Biochemist: The target is a Maritimibacter protein annotated as an antibiotic biosynthesis monooxygenase, possibly just one domain of it. The binder is a nanobody, and numbering runs sequentially along each chain.

Target: MYKFIITIDCVPGGREKILARAPVAQAATRAEAGCLQYDFFACTDKPERLVFVETWQDRAAHDFHMEQGHTKDFIAFHEQFHDRLVFETVQPATDQ

Starting nanobody: EVQLVESGGGLVQAGGSLRLSCVASGITLGDNSLAWYRQPPGNERDWVATILLSVGVYADSVKGRFTVSRDNAKNTLYLQMNSLEPEDTATYYCWDSYHRIWGQGTLVTVSS

Where is the site?

Structural biologist: It spans a helical stretch of the target, including Met66, Lys72, Ile75 and Glu79, and the strand from Asp83 to Phe87. All structures and binding outcomes here are computed predictions, not measurements.

Biochemist: How does the first trial, Val55Leu + Arg100Tyr in the binder, fare?

Structural biologist: It ranks lower than the start. Val55 in CDR2 originally rests against the target's Met66 and Lys72, and Arg100 in CDR3 against its Arg84. Both replacements add bulk, but without a reliable pose their contacts are unknown.

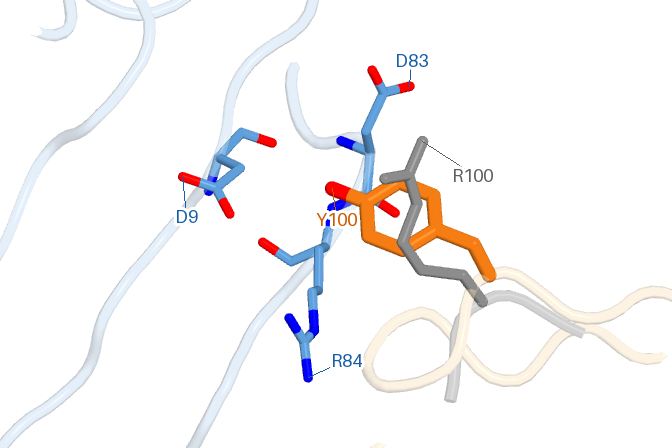
Arg100Tyr overlaid on the earlier pose near Asp83 and Arg84, with the old side chain gray, the new one orange and target residues blue. Only one of the repeated predictions is pictured each time, with dashes for its possible hydrogen bonds; the text goes by what most predictions agree on, which may be fewer bonds.

Biochemist: And Thr50Arg + Tyr98Val + Arg100Trp?

Structural biologist: Lower than the start, with no dependable placement. Thr50 in CDR2 normally hydrogen-bonds to the target's Glu79, while Tyr98 in CDR3 lies against its Val86. Arginine could complement Glu79's charge, but may be too long here.

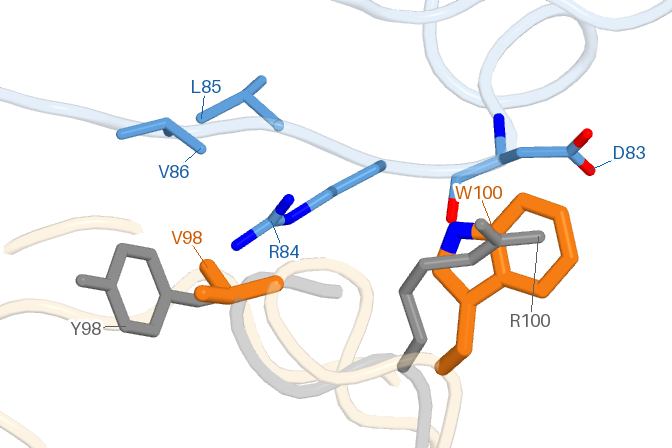
Arg100Trp and Tyr98Val overlaid on the earlier pose beside target Asp83 through Val86.

Biochemist: What about Thr50Ser + Ser97Asn + Arg100Lys?

Structural biologist: That ranks lower too. Serine keeps Thr50's hydroxyl, lysine keeps Arg100's charge, and Ser97 in CDR3 only grazes the target strand to begin with. The changes look mild, yet the pose becomes uncertain, and the old contacts don't explain why.

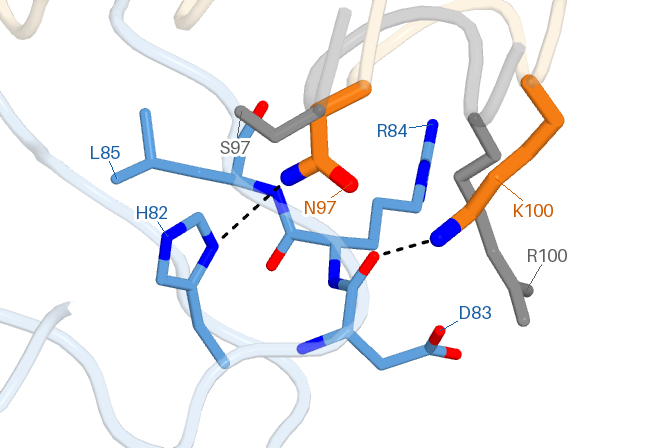
Ser97Asn and Arg100Lys near target His82 through Leu85.

Biochemist: Ser97Asp + Tyr98Phe + Arg100Thr?

Structural biologist: The start still ranks higher, and no clear complex emerges. Adding an acid and removing a base makes CDR3 more negative, which may suit the target's Glu79 and Asp83 poorly.

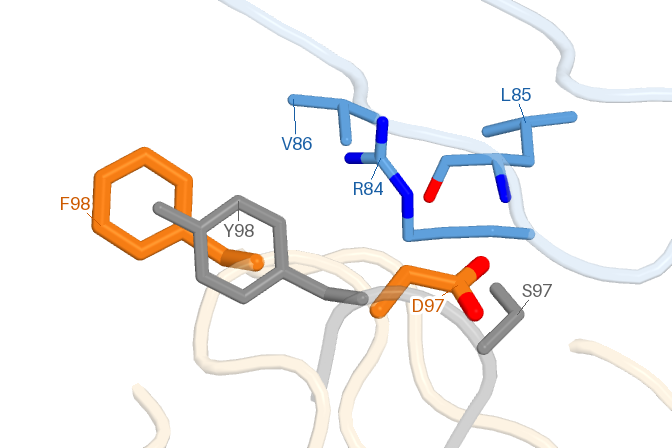
Ser97Asp and Tyr98Phe beside target Arg84, Leu85 and Val86.

Biochemist: What happens with Ser33Gln + Val55Ile?

Structural biologist: It ranks lower. Both changes enlarge side chains already touching the target: Ser33 in CDR1 at Leu85, and Val55 at Met66 and Lys72. The new placement is too doubtful to blame either.

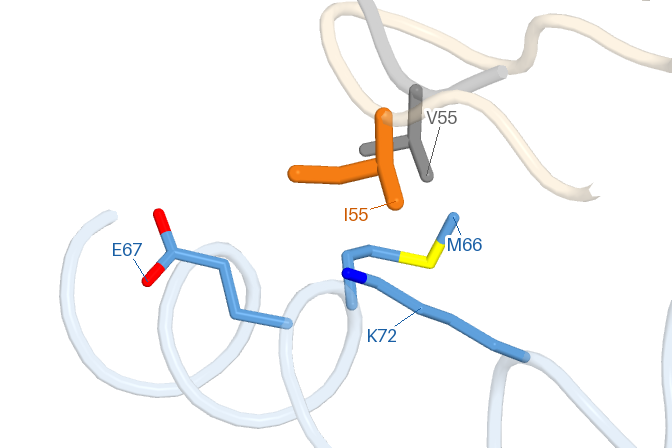
Val55Ile near target Met66, Glu67 and Lys72.

Biochemist: And Leu53Ile + Arg100Lys?

Structural biologist: Lower again, with no settled pose. Leu53 in CDR2 leans on the target's Phe87, and isoleucine branches closer to the backbone, which might alter that fit. Losing Arg100 could equally be responsible.

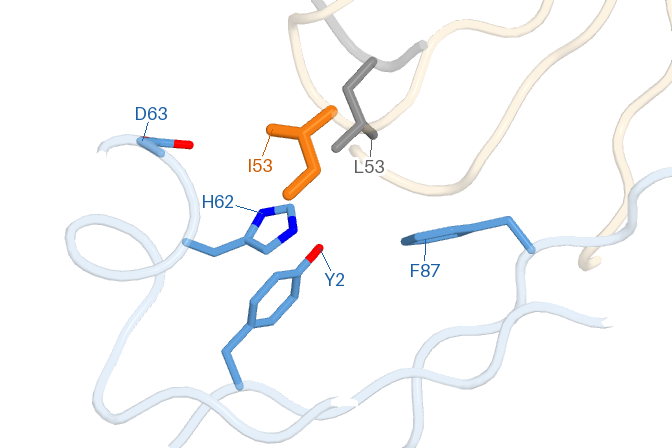
Leu53Ile near target Tyr2, His62 and Phe87.

Biochemist: How about Val57Lys + Tyr98Thr?

Structural biologist: This ranks below the start and cannot be placed reliably. Val57 in CDR2 sits against the target's Lys72 and Ile75, so lysine would bring like charges together, a plausible cost. Threonine also removes the ring beside the target's Val86.

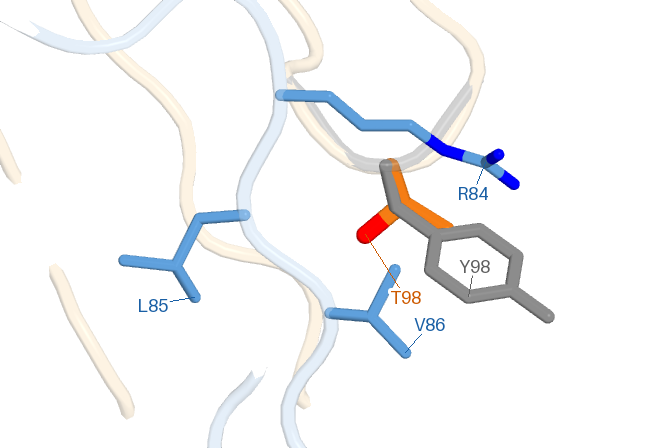
Tyr98Thr overlaid on the earlier pose beside target Arg84, Leu85 and Val86.

Biochemist: Ser33Tyr + Tyr98Ser?

Structural biologist: It ranks higher and becomes the running best. Where Ser33 meets only the target's Leu85, tyrosine also reaches Ile75, His78, Glu79 and His82, hydrogen-bonding to Glu79. Ser98 keeps the backbone bond to the target's Arg84 and the Val86 contact, and adds main-chain pairing with Leu85. Either change could account for the gain.

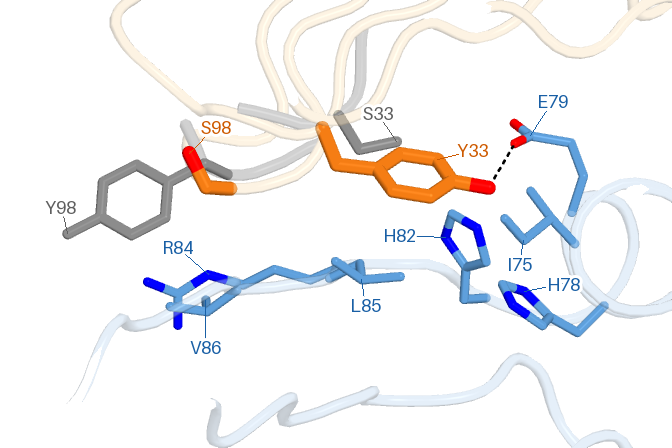
Ser33Tyr and Tyr98Ser among target Ile75, Glu79, His82 and Leu85.

Biochemist: From there, Tyr33Ser + Leu52Ile + Ser97Lys?

Structural biologist: Higher still, so all three carry forward. Position 33 retreats to the target's Leu85 alone. Ser97 also contacts Leu85, but lysine reaches further, forming a salt bridge with Glu79 and hydrogen bonds to His82 and to both residues' backbones. In CDR2, Ile52 keeps the target's Met66 and trades Phe87 for Ile75. Lysine's new bonds may compensate for the lost ring, though its effect isn't isolated.

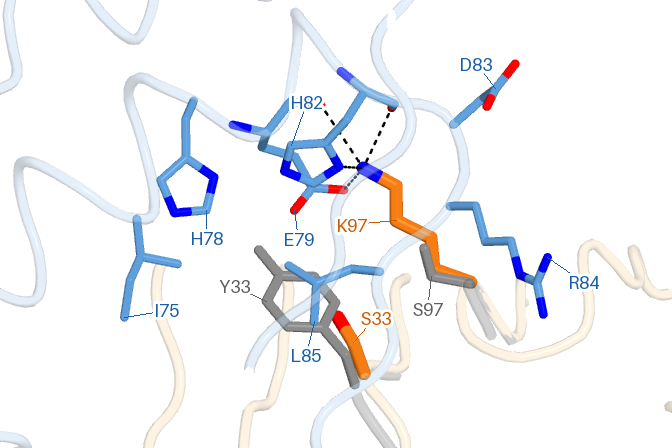
Ser97Lys and Tyr33Ser near target Glu79, His82 and Leu85.

Biochemist: What does Gly56Gln + Ser98Phe do?

Structural biologist: It ranks lower than the running best. Gly56 in CDR2 just brushes the target's Lys72, and glutamine finds no lasting partner. Phe98 gains contact with the target's Val86 but loses serine's hydrogen bond to the Leu85 backbone. The binder's Ile52 also leaves Met66 and Ile75, suggesting that CDR2 sits less well.

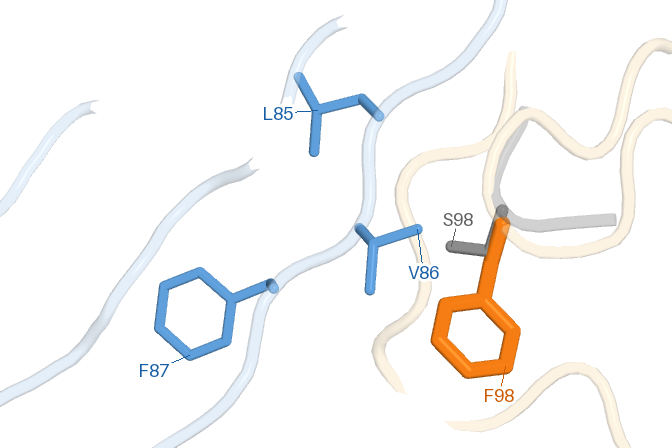
Ser98Phe beside target Leu85, Val86 and Phe87.

Biochemist: And Ser33Tyr + Val57Phe + Ser98Arg?

Structural biologist: This ranks far higher and is the new running best. Tyr33 now covers the target's Leu85 and Phe87. Phe57 retains valine's contacts with Lys72 and Ile75 and extends to Met66, a good nonpolar partner for a ring. Arg98 replaces serine's bond with backbone bonds to Arg84 and Leu85, and lies against Val86.

The binder's Asn32 also gains hydrogen bonds to the Leu85 and Phe87 backbones, although Lys97 loses some of its bonds. Fuller coverage of both helix and strand probably explains the jump, which belongs to the changes together.

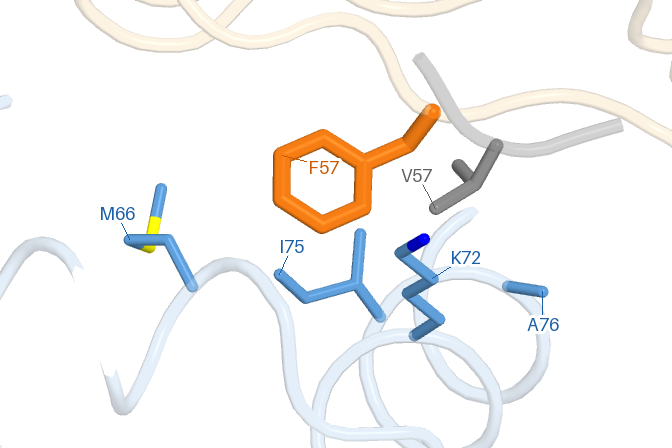
Val57Phe among target Met66, Lys72, Ile75 and Ala76.

Biochemist: What about Thr50Asn + Trp95Arg + Lys97Asp?

Structural biologist: It ranks far lower. Asn50 preserves the hydrogen bond to the target's Glu79. In CDR3, Arg95 exchanges tryptophan's packing on His82 and Asp83 for a bond to the Asp83 backbone. Asp97 puts a negative charge beside Glu79 in place of the salt bridge, a likely penalty. The binder's Asn32 loses its strand bonds too.

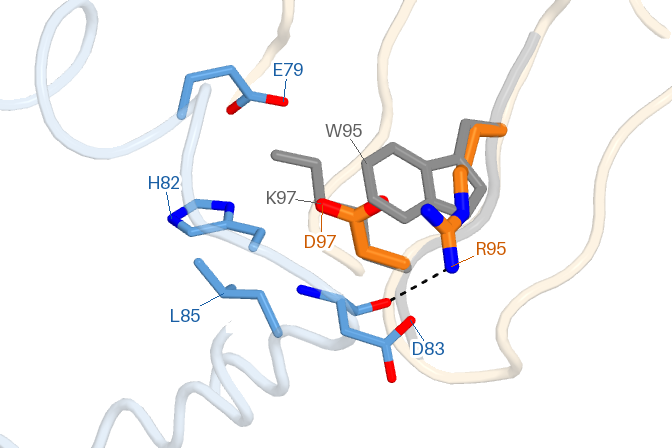
Lys97Asp and Trp95Arg near target Glu79, His82 and Asp83.

Biochemist: Tyr33Phe + Arg100Lys?

Structural biologist: Far lower, with no trustworthy pose. In the running best, Tyr33 packs against the target strand and Arg100 forms a salt bridge with its Asp83. Phenylalanine keeps the ring and lysine the charge, so the hydroxyl or arginine's broad guanidinium group may matter. The contacts don't settle which.

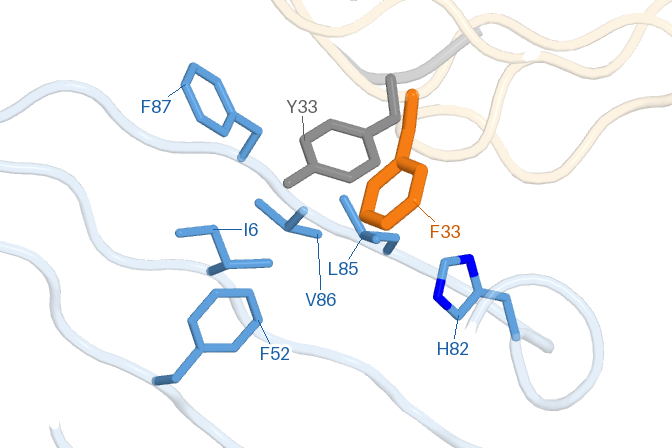
Tyr33Phe overlaid on the earlier pose near target His82, Leu85 and Phe87.

Biochemist: How does Lys97Ser + Arg98Tyr compare?

Structural biologist: It falls far below the running best, and its placement is uncertain. Both starting residues return, removing two positive charges. Serine cannot replace lysine's salt bridge to the target's Glu79, and tyrosine may disturb the backbone pairing at 98.

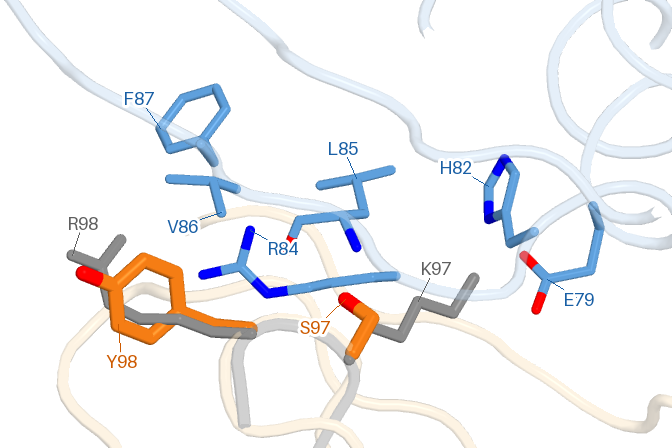
Lys97Ser and Arg98Tyr overlaid on the earlier pose near target Glu79, His82 and Val86.

Biochemist: And Asp31Ile + Ile52Val + Lys97Thr?

Structural biologist: The ranking is far lower, without a credible pose. Asp31 in CDR1 hardly meets the target's Phe87, whereas valine shortens the side chain touching Met66 and Ile75, and threonine gives up the Glu79 salt bridge. Those two losses seem likelier causes.

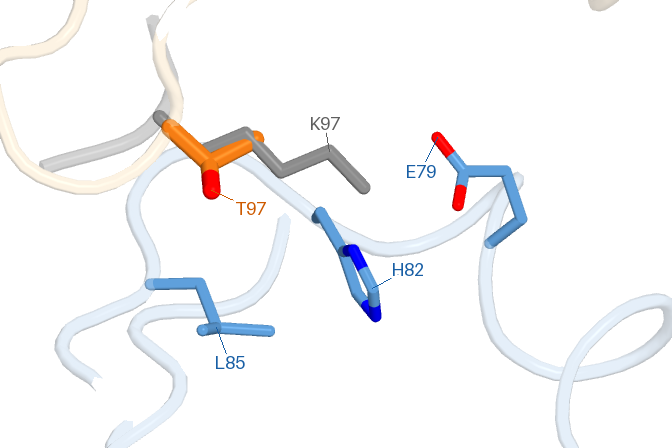
Lys97Thr overlaid on the earlier pose near target Glu79, His82 and Leu85.

Biochemist: Asn32Val + Thr50Lys + Arg100Lys?

Structural biologist: That also ranks far lower, with the binder's position unresolved. Valine lacks the amide that lets Asn32 in CDR1 bond to the target's backbone. Lysine may crowd Thr50's place beside Glu79, and Arg100's pairing with Asp83 is altered again.

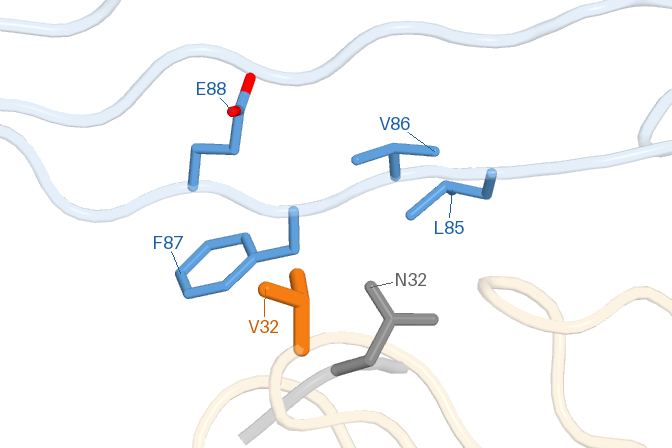
Asn32Val overlaid on the earlier pose beside target Leu85 through Glu88.

Biochemist: Which design is best overall?

Structural biologist: The one from trial 11, carrying Ser33Tyr + Leu52Ile + Val57Phe + Ser97Lys + Tyr98Arg relative to the start. It ranks far higher than the start, with a confidently predicted interface.

Final nanobody: EVQLVESGGGLVQAGGSLRLSCVASGITLGDNYLAWYRQPPGNERDWVATIILSVGFYADSVKGRFTVSRDNAKNTLYLQMNSLEPEDTATYYCWDKRHRIWGQGTLVTVSS

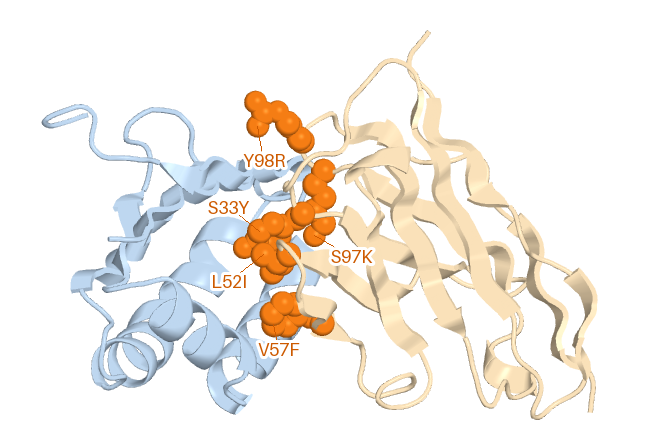
The whole final complex, with the target pale blue, the binder pale orange and side chains that differ from the start as orange spheres.

Biochemist: So what does this target want from a binder?

Structural biologist: The predictions favor nonpolar cover for its Met66 and Ile75, from binder Ile52 and Phe57, and for its Phe87, from Tyr33 and Leu53. Its Glu79 takes hydrogen bonds from framework Tyr37 and from Thr50, packing from Trp47, and a salt bridge from Lys97. Its Asp83 pairs with Arg100, with Trp95 alongside. The strand's backbone accepts the binder's Asn32 amide and the main chain of Lys97 and Arg98.

They disfavor an acid at binder position 97, long basic side chains at 50, lysine at 57 and replacing Arg100, even with lysine. Each of those comes with other changes, so these are patterns rather than isolated effects.